The site on adenosylcobinamide kinase from Coriobacteriia poses a mixed chemical problem: a binder has to cover nonpolar side chains spread over loops, strands and a helix, while accommodating the backbone groups and charges among them. Every structure and outcome here is computed, and nothing has been measured.

The target sequence is MILIVGGIASGKRTFAAELGYPARDMADAVIDDRPALRNAQELVRHAEVEDVFPQLMEKDLVIAEEVGSGVVPATHEDRAWRDRAGHLSIRLAEHADTVVRMVCGIPVVLKGDPWVR

The starting binder, a 94-residue minibinder, is SNEILKDFKEFLKNIKELFKEAINGDPSVIEEIFEENFKLYQIVKNEPQEIRNEIAKIAESFVNKIEGKSPEEKEKIFEKAIEEFKKIYDKLSQ

The predicted pose of the binder on its target:
Amino acid sequence: MILIVGGIASGKRTFAAELGYPARDMADAVIDDRPALRNAQELVRHAEVEDVFPQLMEKDLVIAEEVGSGVVPATHEDRAWRDRAGHLSIRLAEHADTVVRMVCGIPVVLKGDPWVR
Amino acid sequence: SNEILKDFKEFLKNIKELFKEAINGDPSVIEEIFEENFKLYQIVKNEPQEIRNEIAKIAESFVNKIEGKSPEEKEKIFEKAIEEFKKIYDKLSQ
């Protein structure tokens, strides 16, 4: 499984498309039969990490947004969601074959090789 | 190769134009800057990973520094970023 992380508009979907996962092959915050999934952080707004983690690891490619850590959330629920999103991303990164962080439009490989199939 | 250097020069031209727009506070230009940075990555994707890491550091540095800055301060930050990108260009031209 390939994990792509990064901030808003950092180029995550553009890079996923270059790897062979265009928008038509990518689910948006829903676990279905498509090979790729984006907005994985949204799956844990109201669900626990362990409820979605096994299904996400079966994907070819997962995109998660980096949820800001330097900004105090507006509500208690927002803080809990940010904590679960962080835990999900850490656990996905530990188990993924490849991890790429998008930095201002530039992919930085942290683990593995996104071009190896 | 000469094709990489030609494309890198075009990046430098395009990013300078986007920087001029960003100095005057158009927030939509940040997405265009990120798109241009991705084009630079595509130009150098077959170069050593060190080169790709250097351009990512330059991009992250100037993006983090410009928030809340005056137009004059932004101009200095962007001029520094151009100098840093040119150093990478010079490395590739050797």

On the binder's second helix, Glu31 and Phe34 meet target Ala9, Asn37 hydrogen-bonds to the backbone of target Cys104, and Phe38 and Tyr41 cover target Phe15 and Pro107. The third helix lies against target Val103, Cys104 and Ile106. Salt bridges join binder Lys45 to target Glu18 and binder Glu60 to target Arg101. Every replacement is made in the binder, on the running best.

Introduced into the starting design, R52K produces no net change in predicted binding. Arginine and lysine at this third-helix position both carry a positive charge and only graze target Ile106. Arg52 stays.

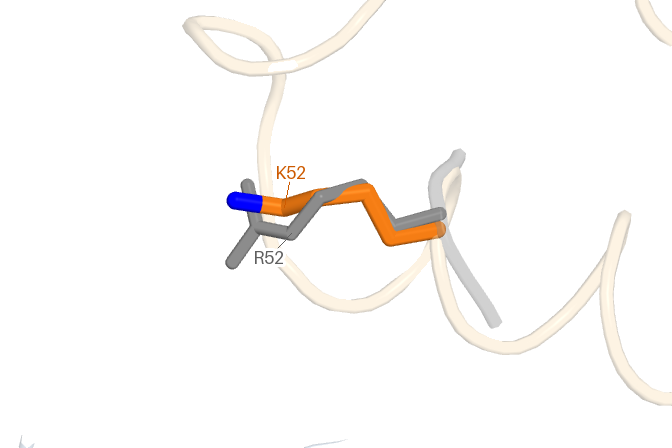
R52K is shown with the old side chain gray and the new one orange; target residues, blue in close-ups, are too distant to appear here. Dashes in these pictures mark polar contacts in a single prediction; the discussion ignores those that don't recur across predictions.

Our calculations indicate that N37I strongly disfavors complex formation. Binder Asn37 contacts target Ile106 and hydrogen-bonds to the Cys104 backbone, a bond that an isoleucine side chain cannot make. That is a plausible cause, although the variant cannot be placed reliably on the target. Asn37 is retained.

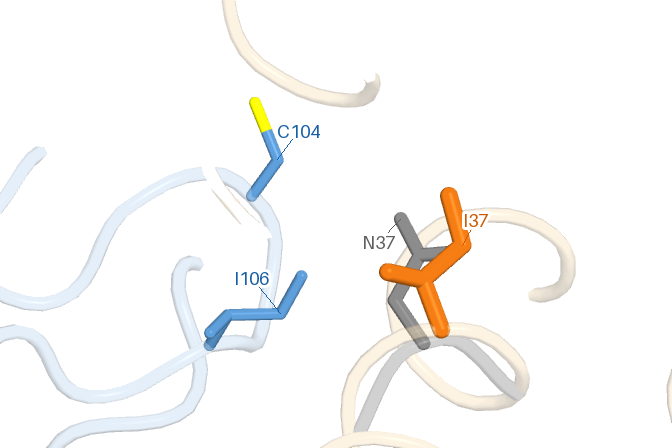
N37I is laid onto the earlier design's pose beside target Cys104 and Ile106.

For Q42K, predicted binding is higher. Both side chains, on the second helix, only brush target Glu18, so no new contact explains the gain. Longer-range attraction between lysine and the carboxylate may contribute. This design becomes the running best.

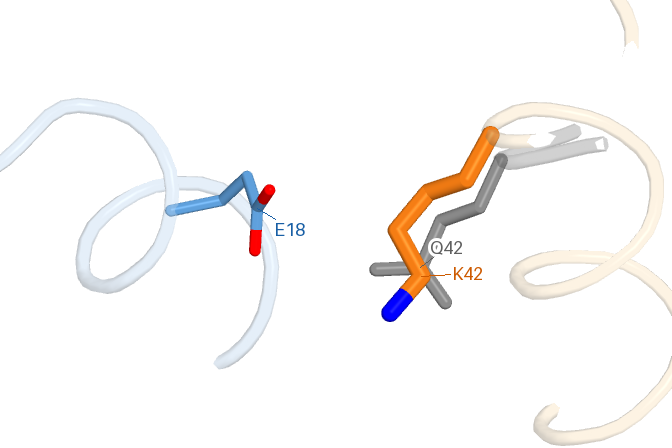
Q42K is shown with target Glu18.

Introduced into the running best, I55V produces a loss in predicted binding. Binder Ile55 rests against target Ile106 from the third helix, whereas valine, one carbon smaller, scarcely reaches it and probably buries less nonpolar surface. Ile55 stays.

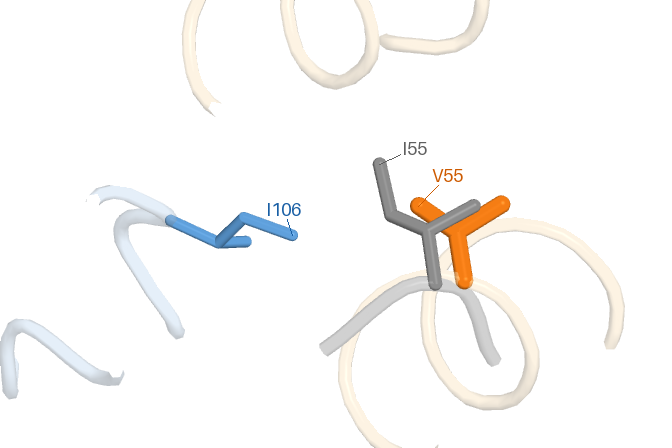
I55V is shown with target Ile106.

The calculations indicate that Y41N strongly disfavors the complex. The ring of binder Tyr41 spans target Phe15, Ile106 and Pro107, a nonpolar patch that small, polar asparagine is unlikely to cover. The variant has no dependable pose and is dropped.

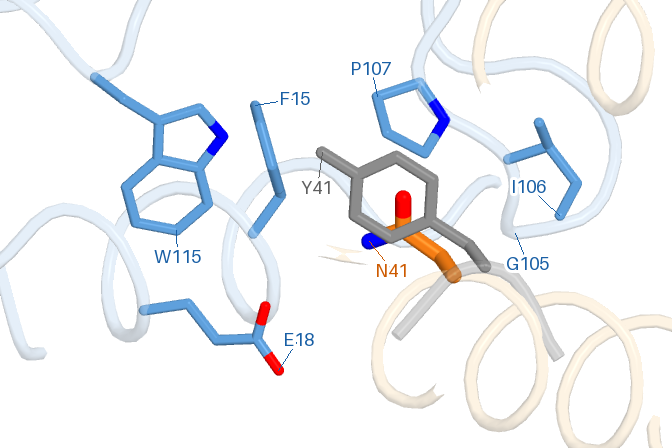
Y41N is shown with target residues including Phe15, Ile106 and Pro107.

For F34V, modelled binding is higher. Binder Phe34 touches target Ala9, Ser10 and Cys104, while valine keeps only Cys104. Elsewhere, binder Phe62 gains contact with target Cys104, and binder Tyr41 loses target Ile106. Removing the bulky ring may let the helices settle differently around the cysteine's loop. Val34 is carried forward.

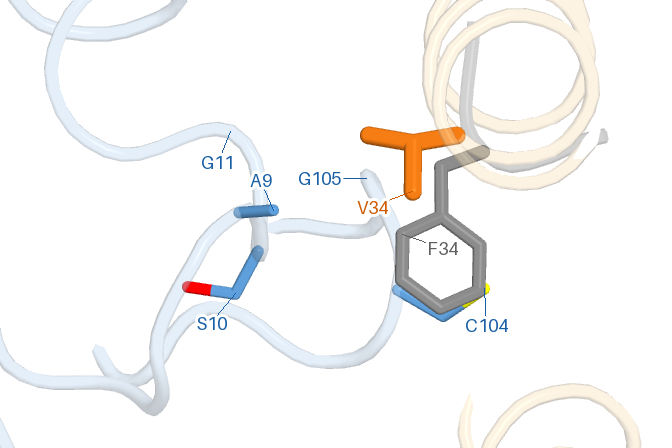
F34V is shown with target residues including Ala9, Ser10 and Cys104.

Introduced together, F38H+Y41W produce a gain in predicted binding. Binder His38 gives up phenylalanine's contacts with target Thr14 and Phe15, but stays against Glu18, Gly105 and Pro107, and its polar ring adds hydrogen bonds to Glu18 and the Gly105 backbone. The larger binder Trp41 keeps target Phe15 and Pro107 and recovers Ile106. Binder Lys42 now forms a salt bridge with target Glu18, while binder Ala56 loses target Ile106. Both replacements look chemically apt, but their contributions cannot be separated. Both enter the running best.

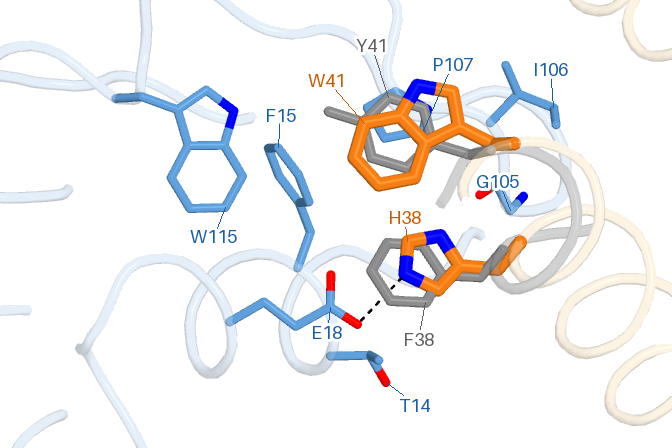
F38H+Y41W is shown with target residues including Phe15, Glu18, Gly105, Ile106 and Pro107.

Our calculations indicate that V34A favors complex formation. Alanine preserves valine's contact with target Cys104, while binder Ile33 gains that cysteine and binder Glu31 picks up target Ala9. A smaller side chain again seems to let its neighbors approach the target. Ala34 is adopted.

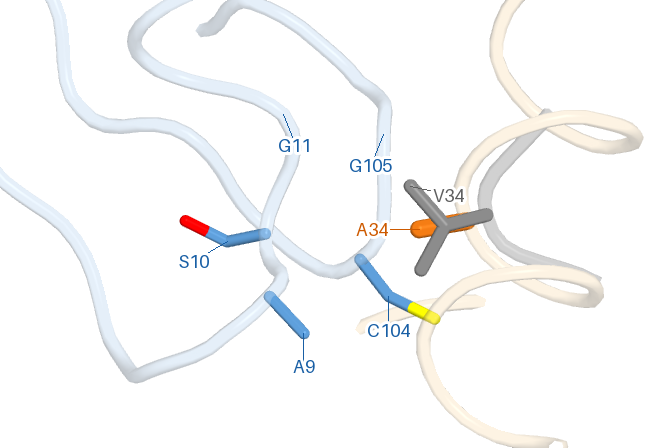
V34A is shown with target residues including Ala9 and Cys104.

For F62N, predicted binding is much lower. Binder Phe62 lies against target Cys104, but asparagine finds no lasting partner. Binder Ile33 and Ile55 also lose target Cys104 and Ile106, respectively, suggesting that the ring supports the surrounding nonpolar cluster. Phe62 stays.

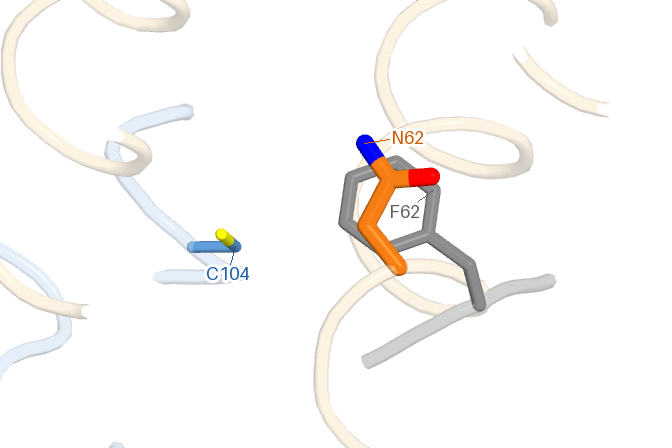
F62N is shown with target Cys104.

Introduced into the running best, E31K+K42R produce no net change in computed binding. Binder position 31 still touches target Ala9 despite its reversed charge, and arginine preserves lysine's salt bridge to target Glu18. Neither replacement is kept.

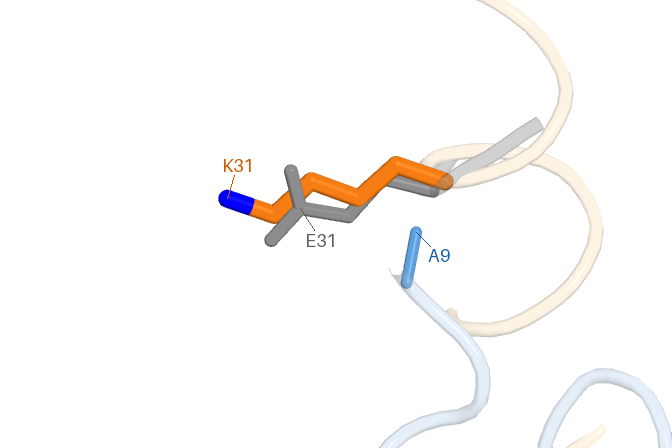
E31K is shown with target Ala9.

The calculations indicate that A34D strongly disfavors the complex. Aspartate loses alanine's contact with target Cys104 and only skims Ala9 and Gly11, while binder Glu31, Ile33 and Ile55 lose their target contacts. A carboxylate is probably costly to strip of water in this tight, uncharged space. Ala34 remains.

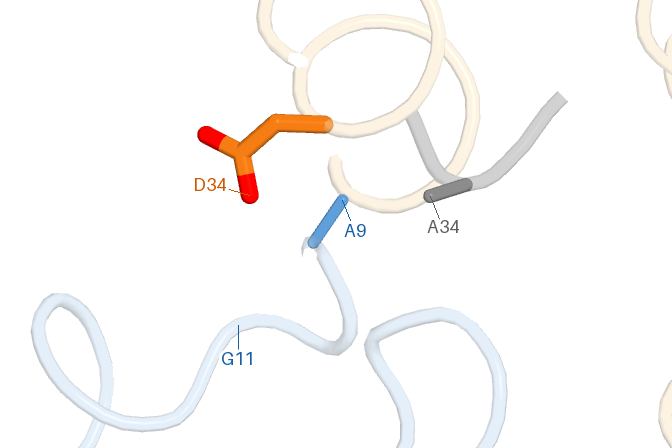
A34D is shown near target Ala9 and Gly11, with the old binder laid onto the new pose.

For E67H, predicted binding is steady. Binder Glu67 sits in a loop and just reaches target Ser69, Gly70 and Val71, while histidine makes no persistent contact. This edge appears to contribute little, and the running best is unchanged.

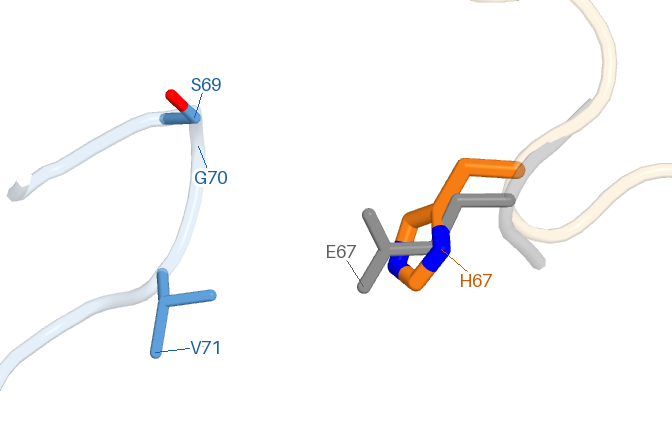
E67H is shown with target Ser69, Gly70 and Val71.

Introduced into the running best, E60A produces no net change in modelled binding. Alanine gives up the salt bridge to target Arg101 and most of the contact with target Val103. The ion pair may be worth little because water competes for both charges. Glu60 stays.

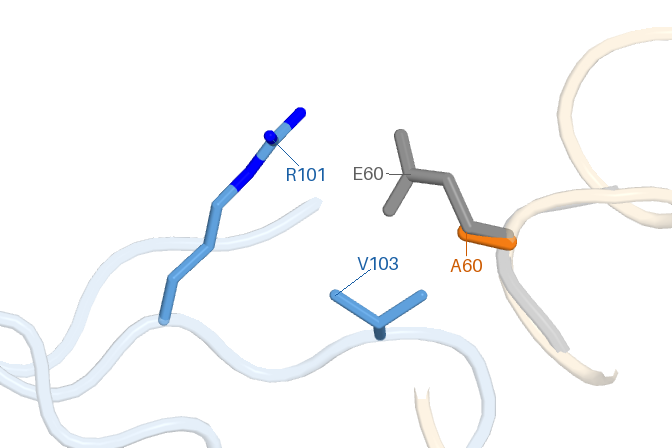
E60A is shown with target Arg101 and Val103.

Our calculations indicate that I55H strongly disfavors complex formation. Histidine still touches target Ile106, but contacts along the third helix shift: binder Phe62 and Val63 lose target Cys104, Val63 moves onto target Val103, and binder Ala59 meets target Ile106. Taken with the valine result, this suggests that both the shape and the nonpolar character of Ile55 matter, and it is retained.

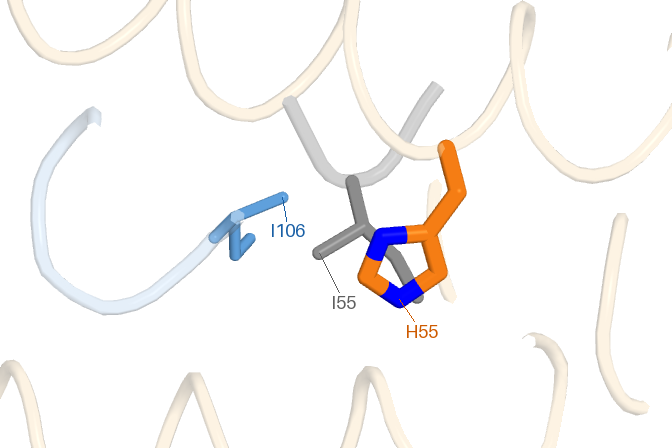
I55H is shown with target Ile106.

For A59I, predicted binding is lower. Binder Ala59 lies at the margin of contact with target Val103, Cys104 and Ile106. Isoleucine engages Ile106, but binder Ile55 loses it, and binder His38 and Trp41 lose target Pro107 and Phe15, respectively. The added bulk may wedge the surfaces apart. Ala59 stays.

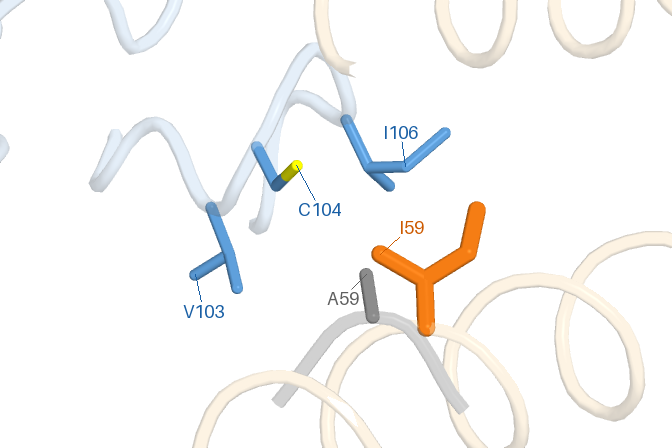
A59I is shown with target Val103, Cys104 and Ile106.

Introduced together, I33A+A59L produce a large loss in predicted binding. Shortening binder Ile33 removes its contact with target Cys104, while binder Leu59, like isoleucine before it, takes target Ile106 from binder Ile55. Binder Asn37 gains contact with the cysteine, but binder Glu31 and Trp41 lose target Ala9 and Phe15, respectively. A gap at one position and crowding at the other could both contribute. The design is set aside.

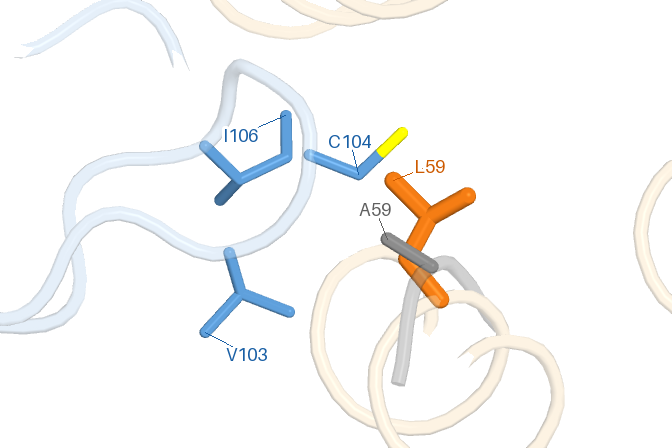
A59L is shown with target Val103, Cys104 and Ile106.

The calculations indicate that N37S disfavors the complex. Serine keeps the contact with target Ile106 but lacks the hydrogen bond to the Cys104 backbone, perhaps because it is too short. Binder Val63 slips from target Cys104 to Val103, binder Ala59 gains target Ile106, and binder Glu60 loses its salt bridge. As with isoleucine, the missing backbone bond is a likely cause. Asn37 remains.

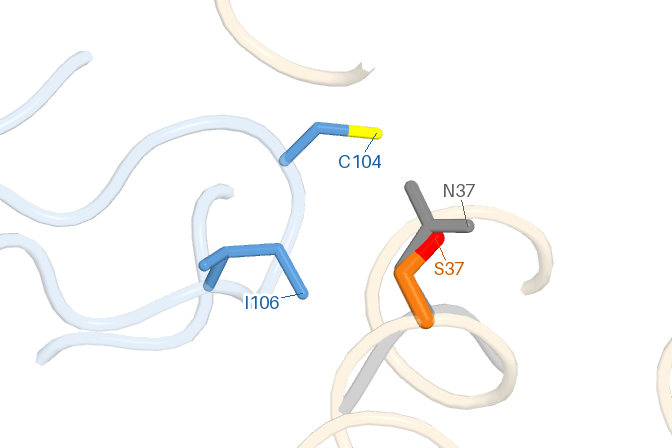
N37S is shown with target Cys104 and Ile106.

For W41F, computed binding is lower. Phenylalanine keeps target Pro107 and finds target Trp115, but leaves Phe15 and Ile106, and binder His38 loses target Pro107. The smaller ring apparently cannot span the patch as tryptophan does. Trp41 stays.

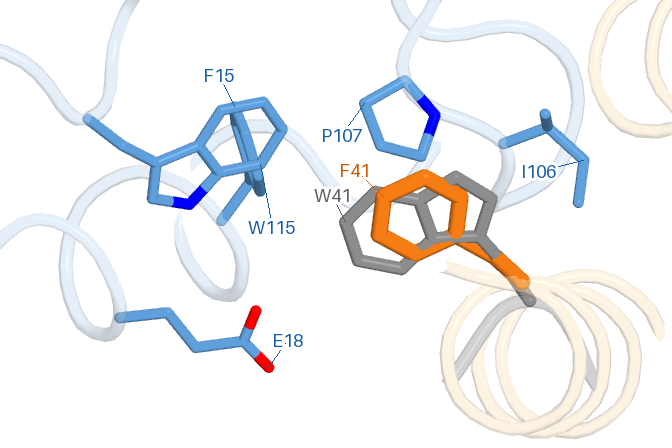
W41F is shown with target residues including Phe15, Ile106, Pro107 and Trp115.

Introduced into the running best, A34I produces a large loss in predicted binding. Isoleucine keeps target Cys104 and adds Ala9, but binder Glu31 and Ile33 lose the contacts they gained when alanine arrived. This fits the crowding inferred for phenylalanine and valine, and Ala34 is retained.

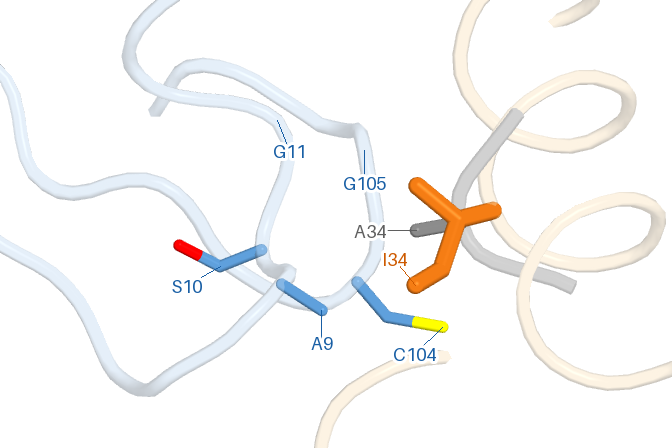
A34I is shown with target residues including Ala9 and Cys104.

The best design overall carries F34A+F38H+Y41W+Q42K. It is predicted to bind far better than the start, and its interface is modelled with confidence.

Its sequence is SNEILKDFKEFLKNIKELFKEAINGDPSVIEEIAEENHKLWKIVKNEPQEIRNEIAKIAESFVNKIEGKSPEEKEKIFEKAIEEFKKIYDKLSQ

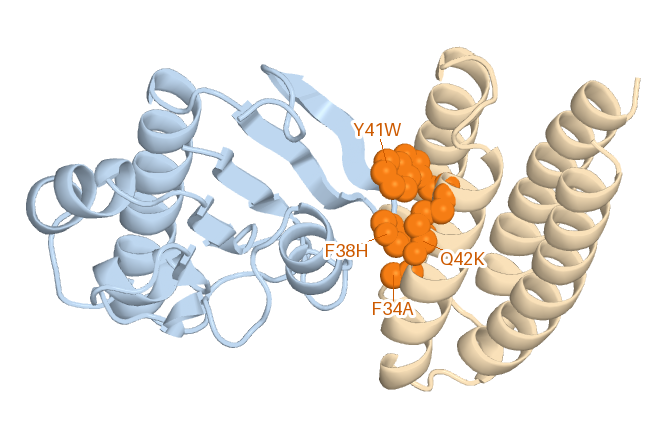
The final complex is shown with the target pale blue, the binder pale orange and the side chains that differ from the start as orange spheres.

The predictions favor a binder that fits closely around the target segment from Cys104 to Pro107. Nonpolar binder residues Ile33, Ala34, Phe62 and Val63 surround target Cys104, and binder Asn37 hydrogen-bonds to its backbone. Target Ile106 is best met by isoleucine at binder position 55, and the target patch of Phe15, Ile106 and Pro107 by a broad aromatic ring at position 41. Near target Glu18, the favored design has a positive charge at position 42 and a hydrogen-bonding histidine at 38, although the histidine is assessed only alongside Trp41. Binder positions 31, 60 and 67 tolerate the replacements tried.

The predictions disfavor bulk or negative charge at binder position 34, bulk at 59, loss of the backbone hydrogen bond at 37, and smaller or more polar side chains at 41, 55 and 62. At positions 34 and 59 they favor alanine, which appears to leave room for the rest of the interface to close.